Biochemist: What is the target?

Structural biologist: Subunit IIA of a PTS sugar transporter from an Omnitrophica bacterium, possibly just one domain. The site combines a helical face with neighboring strands and loops, mixing hydrophobic and basic side chains.

Biochemist: The target sequence is: MGSKPIARSRIIFKMRLSEYIFENQIIVGLKSKKKKEVLAELLSLLIRLKKISPRSKQKIISALLARERLGSTALGQGIAIPHTRLEIIKKPLIVVGISKQGIDFDSLDGEPVFVIFLILSPKNLEGVHLKILAGISKILRDKYFLNRLKEASKPKQVKELIKAQEKSLGR

The starting design, an 82-residue minibinder, is: SEELMLKLVKESVKQFDFEKARSEAQKLYEAAKANSKVLFEVLILVKDGLDLIQSSEPGKRERVSEEVAEQFEETLEDILAS

Predicted starting complex, target first:
């Protein structure tokens, strides 16, 4: 049955994270141990997939770090959601990264980060950007789901866990 | 008292005082570190909502402010209901 017209979706916006999270945009076993390094590692995946230009890499890193300086997106319990909006991004891009050793991401609780959601959004889709951030934060509220993500061994496993968690919350 | 503190943040958002909401959310987070997951959503949305409003074209700012407030209230209601 058909989806609602775009004009009506402005009033009641329903978004499924699984439509933005792809198996080939998931890294299990991040190698980096520090903030700038892991952002570069995640962006290198998008460059390899030709989702962003190599010429844009430094501009995107700078924008991510500028957002981080407003307040760390690693607010505790092993999670970080580095994100920014850029004109060169035409549709939302999400990269999920799992670290086994932990990353020093300037977390407010002083703990290492093990699960990272990198979000790059267009500048002109303000409501979509916020809904993606809210959606990711909501699924990460579940401690058992978070622990399952930390223990995942394959990108397919991560994708399936996210899809199942979103479905269990009625998304 | 986390619930009461969240309701104070919600009131600031309802009045479109996002700078105050950001300040109150940050103070709440510092005071309640052990329960930071709930405040994660609030702090992120307040900071990024303010950025969206301030970076929007002048003709769009009222609409963007309304969308930010709507998302914020939806999130807070979901948190408080759980």
């Amino acid at each position: 049955m058909g989806s609602k017209p775009i004009a009506r979706s402005r009033i009641i916006f329903k978004m499924r994270l699984s439509e933005y999270i792809f198996e080939n945009q998931i890294i299990v076993g991040l190698k980096s141990k520090k903030k700038k390094e892991v952002l570069a590692e995640l962006l290198s995946l998008l460059i390899r997939l030709k989702k962003i230009s190599p010429r844009s890499k430094q501009k995107i890193i700078s924008a991510l770090l500028a957002r981080e300086r407003l307040g760390s997106t690693a607010l505790g319990q092993g999670i970080a959601i580095p994100h920014t909006r850029l004109e060169i991004i035409k549709k939302p891009l999400i990269v999920v990264g799992i670290s086994k050793q932990g990353i020093d991401f300037d977390s407010l609780d002083g703990e290492p980060v093990f699960v990272i959601f990198l979000i790059l959004s267009p500048k002109n889709l303000e409501g979509v950007h916020l809904k993606i951030l809210a959606g990711i934060s909501k699924i990460l509220r579940d401690k058992y789901f978070l622990n399952r993500l930390k223990e995942a061994s394959k990108p397919k496993q991560v994708k399936e866990l996210i899809k199942a968690q979103e479905k269990s919350l009625g998304r | 008292s986390e619930e009461l503190m969240l309701k104070l943040v919600k009131e600031s958002v309802k009045q479109f005082d996002f700078e105050k909401a950001r300040s109150e959310a940050q103070k709440l987070y510092e005071a309640a570190k052990a329960n930071s997951k709930v405040l994660f959503e609030v702090l992120i949305l307040v900071k990024d909502g303010l950025d969206l409003i301030q970076s929007s074209e002048p003709g769009k700012r009222e609409r963007v402010s309304e969308e930010v407030a709507e998302q914020f209230e939806e999130t807070l209601e979901d948190i408080l209901a759980s």

How do they meet?

Structural biologist: Mainly through the binder's third and fourth helices. Every structure and outcome here is computed, not measured.

Biochemist: Does the binder gain or lose predicted affinity with Lys37Gln/Asp48Ser/Asp78Ile?

Structural biologist: It loses a great deal. In the starting design, Lys37 rests against target Arg141, Asp48 pairs with target Arg67 and hydrogen-bonds to its His83, and Asp78 pairs with target Lys138. Removing both acids may cost those salt bridges, but the variant cannot be placed reliably, and no substitution is isolated.

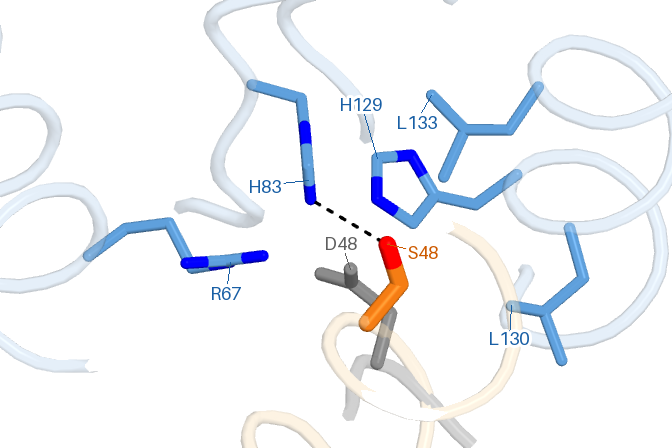
Asp48Ser near target Arg67, His83 and Leu133, with the old side chain gray, the new one orange and target residues blue. The close-ups each come from a single predicted structure, whose polar contacts are dashed; the discussion ignores those that don't recur across predictions.

Biochemist: Does predicted binding survive Phe40Glu/Asp51Ser/Leu52Asn intact?

Structural biologist: No, it weakens sharply. Phe40 covers target Leu75, Asp51 pairs with target Arg85, and Leu52 lies against the target's Arg85, Glu126 and Leu130. The replacements give up two hydrophobic side chains and an acid, a plausible cost, though no dependable pose emerges.

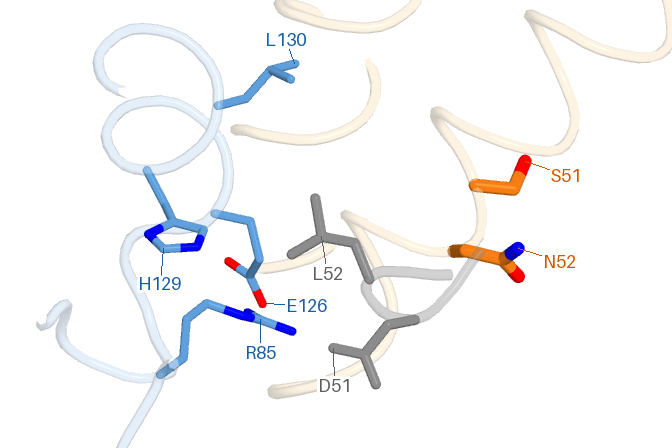
Leu52Asn and Asp51Ser near target Arg85, Glu126 and Leu130.

Biochemist: Which ranks higher, Gly49Val or the starting design?

Structural biologist: The starting design, by a wide predicted margin. Gly49, in the third helix, only grazes target Leu130. A branched side chain may crowd that spot or disturb the binder's own packing; the variant's placement is too uncertain to tell.

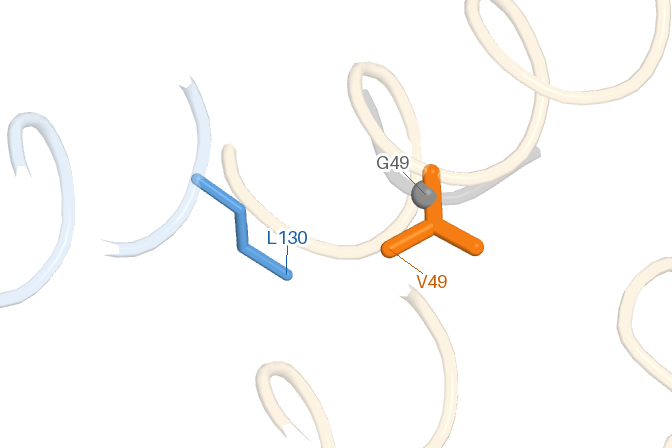
Gly49Val beside target Leu130.

Biochemist: Is Lys37Arg/Leu43Val/Gln71Arg predicted to strengthen or weaken binding?

Structural biologist: Predicted to weaken it. Lys37 meets target Arg141, Leu43 meets target Leu75, and Gln71 lies on the target's Leu130 and Ala134 while hydrogen-bonding to its Lys131. Valine has less reach, and Arg71 could repel that lysine, but without a trustworthy pose these are guesses.

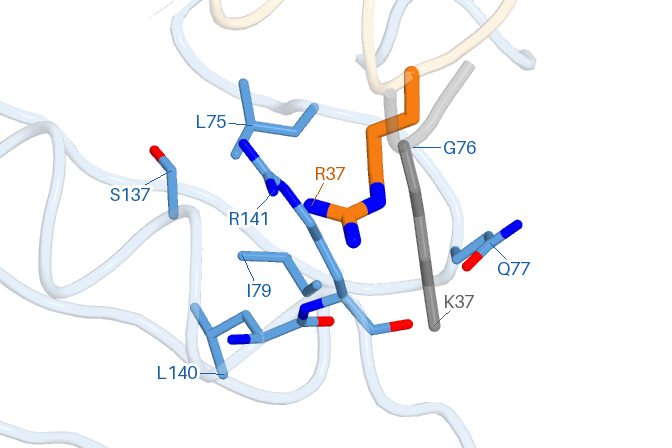
Lys37Arg with target Leu75, Gln77, Leu140 and Arg141.

Biochemist: Up, down or flat: predicted binding after Leu45Arg?

Structural biologist: Down. Leu45 sits against the target's Leu130 and Ala134, a nonpolar patch that probably accommodates a charge poorly. The model cannot settle where this variant docks.

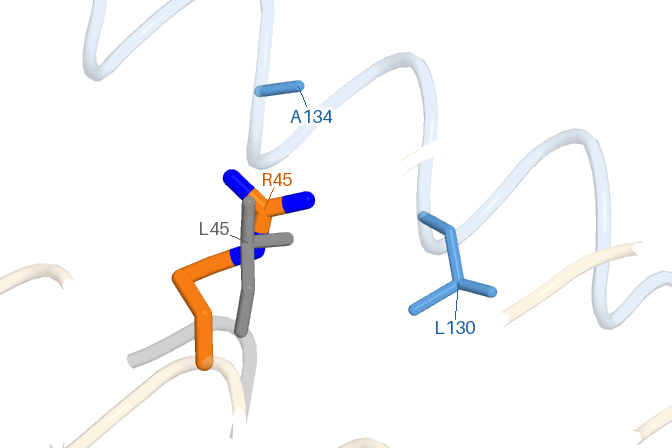
Leu45Arg near target Leu130 and Ala134.

Biochemist: Does Phe18Asn gain or lose predicted affinity?

Structural biologist: It gains substantially and becomes the working design. Neither side chain at this loop position keeps contact with the target. Elsewhere, binder Leu45 reaches target Leu133, Arg63 pairs with target Glu126, and Glu67 hydrogen-bonds to the backbone of target Gly127, while Asp51 loses its salt bridge to target Arg85. The effect seems indirect, perhaps through how the binder's helices settle.

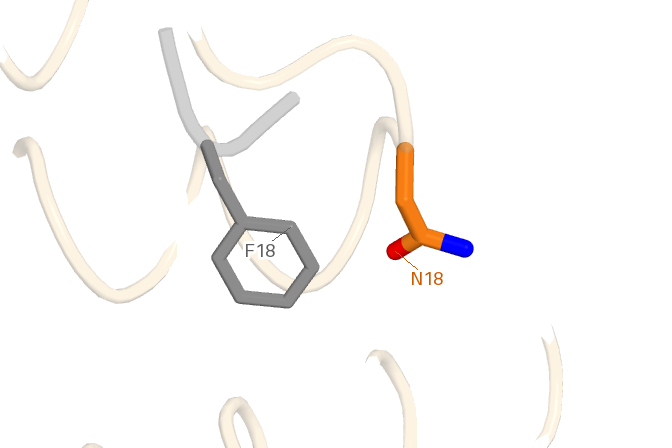
Phe18Asn, with the old binder laid onto the new pose and no target residue close enough to draw.

Biochemist: Does the working design's predicted binding hold up under Phe40Tyr/Ile44Val/Leu52Ile?

Structural biologist: No, it falls steeply. Phe40 contacts the target's Leu75, Ile79 and Ile81, whereas tyrosine keeps only Leu75. Ile44 lies against target Thr73, Leu75 and Leu133, while the shorter valine merely skims that region. Ile52 retains leucine's partners, so looser packing at 40 and 44 is the likelier explanation.

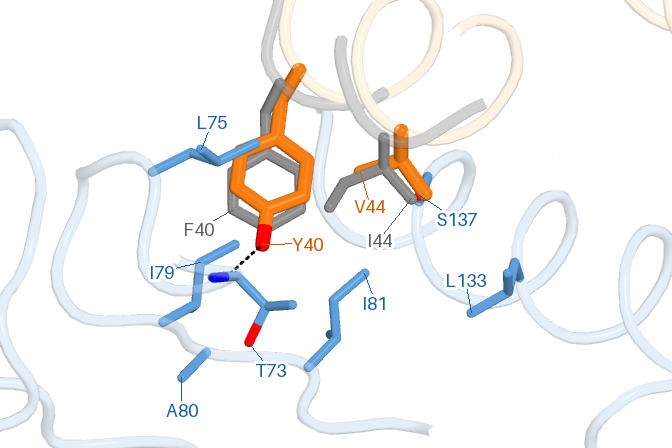
Phe40Tyr and Ile44Val near target Leu75, Ile79, Ile81 and Leu133.

Biochemist: How does Phe40Leu/Asp48Met/Ile79Glu rank against the working design?

Structural biologist: Far below it in predicted binding. The binder docks differently: Leu40 moves to target Leu130, and Met48 trades aspartate's polar bonds for the target's Leu75, Ile81 and Ser137. Binder position 79 loses its faint contact with target Arg141. The new hydrophobic contacts apparently do not repay what is lost.

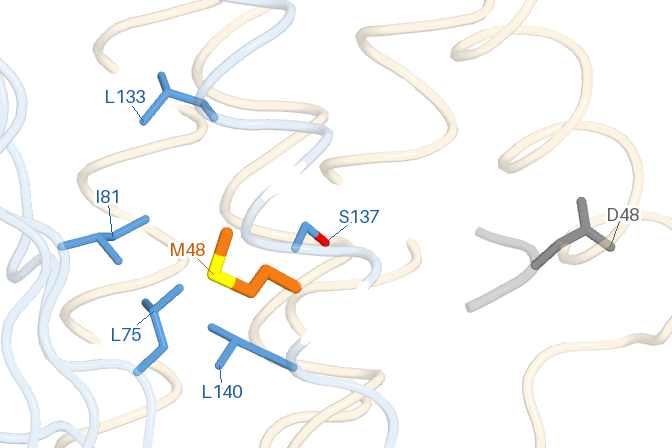
Asp48Met near target Leu75, Ile81 and Ser137, with the old binder laid onto the new pose.

Biochemist: Should Phe40Leu/Glu41Thr/Ser82Arg strengthen or weaken binding?

Structural biologist: The prediction is weaker binding. Leu40 keeps target Leu75 but misses its Ile79 and Ile81. Thr41 still meets target Ser137 but lacks glutamate's salt bridge to target Arg141. Binder Arg82 also brings a positive charge near that arginine, which serine only brushes. Each could contribute.

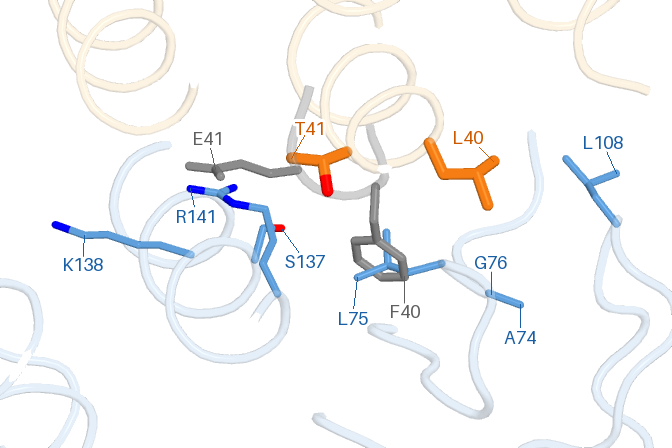
Phe40Leu and Glu41Thr near target Leu75, Ser137 and Arg141.

Biochemist: Up, down or flat with Asp48Phe?

Structural biologist: Predicted binding goes far down. Aspartate's bonds to target Arg67 and His83 disappear, and the binder adopts another pose, with the ring against the target's Leu75, Ile79, Ile81, Ser137 and Leu140. In this sequence, finding hydrophobic partners seems to come at the expense of the overall fit.

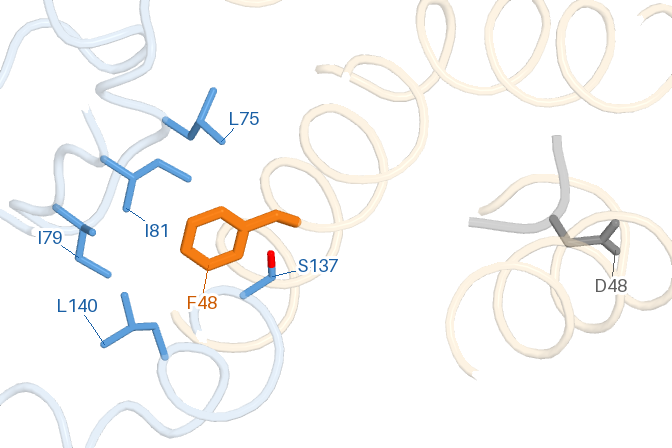
Asp48Phe near target Leu75, Ile79, Ile81 and Leu140, with the old binder laid onto the new pose.

Biochemist: Is Glu41Arg/Glu67Leu/Asp78Glu a gain or a loss in predicted affinity?

Structural biologist: A loss. Position 41 goes from pairing with target Arg141 to placing a like charge beside it. Leu67 removes an acid near target Glu126 but gives up the hydrogen bond to target Gly127. Glu78 preserves the salt bridge to target Lys138, so I suspect the other two substitutions.

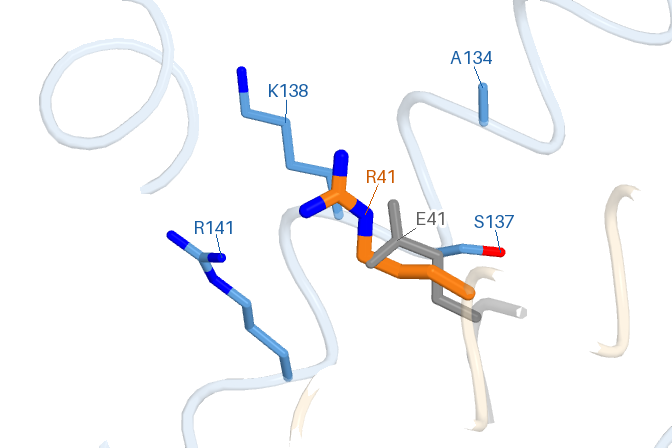
Glu41Arg near target Ser137, Lys138 and Arg141.

Biochemist: Does modelled binding come through Ser1Ala/Glu41Phe/Asp48Asn intact?

Structural biologist: No, it is much weaker. Position 1 hardly reaches the target either way. Phe41 lies against target Ser137 and Arg141, and Asn48 hydrogen-bonds to target Arg67 and His83, but both salt bridges are gone. Binder Ile44 and Leu45 also lose target Leu133. Nothing obvious offsets those losses.

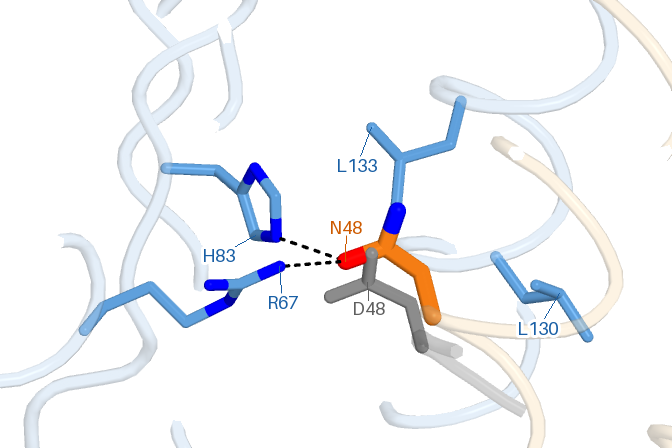
Asp48Asn near target Arg67, His83 and Leu133.

Biochemist: Which is expected to bind more strongly, Glu41Gln/Asp48Phe/Ser82Thr or the working design?

Structural biologist: The variant, which becomes the working design. Gln41 replaces the salt bridge to target Arg141 with a hydrogen bond and also contacts the target's Ser137 and Lys138. Phe48 gives up aspartate's polar bonds but nestles among target Thr73, Leu75, Ile81, His83 and Leu133. The pose shifts, bringing binder Met5 and Phe40 to target Gln77.

Since Asp48Phe alone fares badly, its value depends on the accompanying substitutions. Thr82, like serine, only skirts target Arg141, so Gln41 is the likelier helper, though that is not isolated.

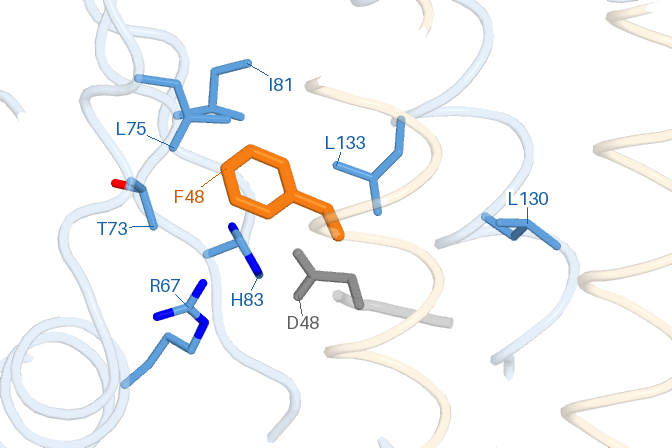
Asp48Phe among target Thr73, Leu75, Ile81, His83 and Leu133.

Biochemist: Is Lys37Pro/Gln41Phe/Ile44Leu predicted to tighten or loosen binding?

Structural biologist: To loosen it greatly. Phe41 keeps glutamine's neighbors but cannot make its hydrogen bond to target Arg141. Leu44 retains the target's Ile81 and Ser137 while exchanging Leu140 for Leu75. Position 37 stays marginal to the interface, although proline may distort the third helix.

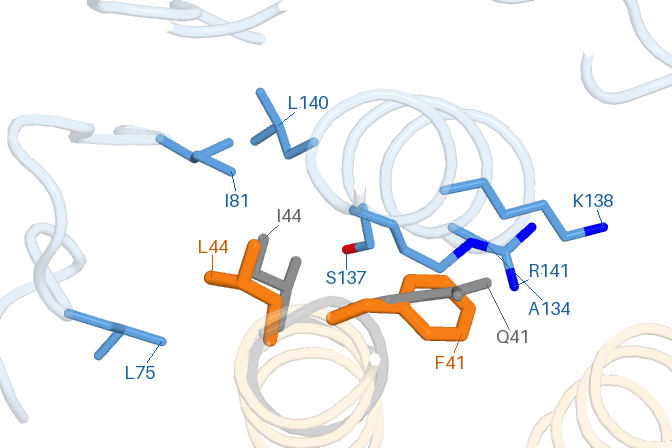
Ile44Leu and Gln41Phe near target Ile81, Ser137, Leu140 and Arg141.

Biochemist: Up, down or flat after Ile44Arg/Leu52Asp/Asp78Gln?

Structural biologist: Down, in the prediction. Arg44 leaves the target's Ile81 and Leu140 and hydrogen-bonds to its Gly76 backbone and Gln77. Asp52 pairs with target Arg85 but abandons leucine's packing. Gln78 touches target Lys138 without aspartate's salt bridges to it and to target Arg141. The new polar bonds apparently fall short of compensating.

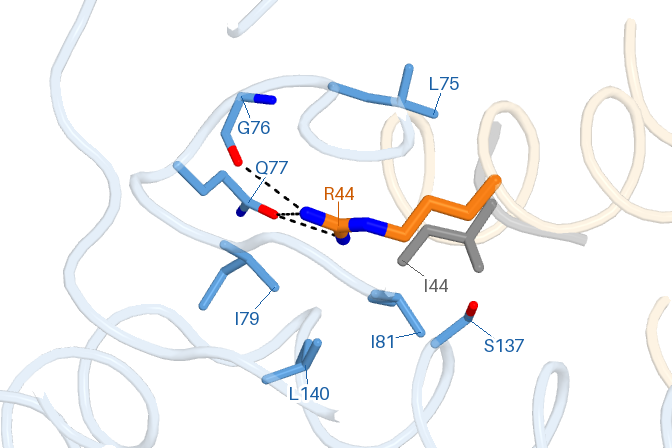
Ile44Arg near target Gly76, Gln77, Ile81 and Leu140.

Biochemist: Which design is best overall?

Structural biologist: The one carrying Phe18Asn/Glu41Gln/Asp48Phe/Ser82Thr. It is predicted to bind far better than the start, with a confidently modelled interface.

Its sequence is: SEELMLKLVKESVKQFDNEKARSEAQKLYEAAKANSKVLFQVLILVKFGLDLIQSSEPGKRERVSEEVAEQFEETLEDILAT

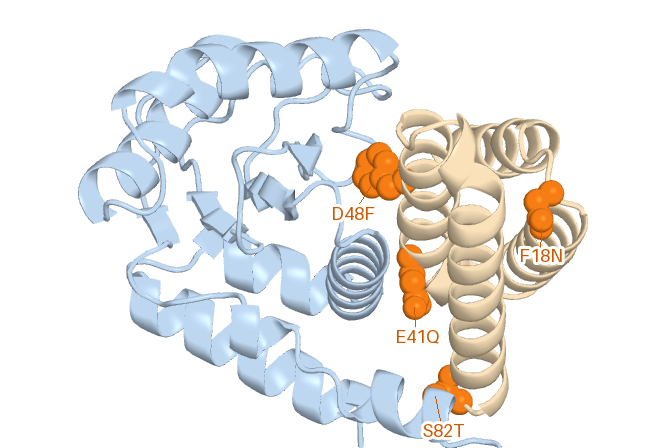
The whole final complex, with the target pale blue, the binder pale orange and side chains that differ from the start as orange spheres.

Biochemist: What does this target want from a binder?

Structural biologist: The predictions favor a hydrophobic stripe along the third helix. Phe40, Leu43, Ile44 and Phe48 cover the surface around the target's Leu75, Ile79, Ile81, Leu133 and Leu140, while Leu45 and Leu52 meet its Ala134 and Leu130. Phe48 is favored only alongside Gln41 and Thr82; otherwise aspartate does better. Away from the interface, asparagine is preferred to phenylalanine at 18.

Around that stripe, the models favor complementary polar groups: Gln41 for target Arg141, Asp51 for target Arg67, Asp78 for target Lys138 and Arg141, and Lys60 and Arg63 for target Glu126.

They argue against valine at 49 and arginine at 45. Less certainly, because these substitutions come in groups, they also disfavor smaller or polar side chains at 40, 44 and 52, phenylalanine at 41, and new positive charge near target Arg141.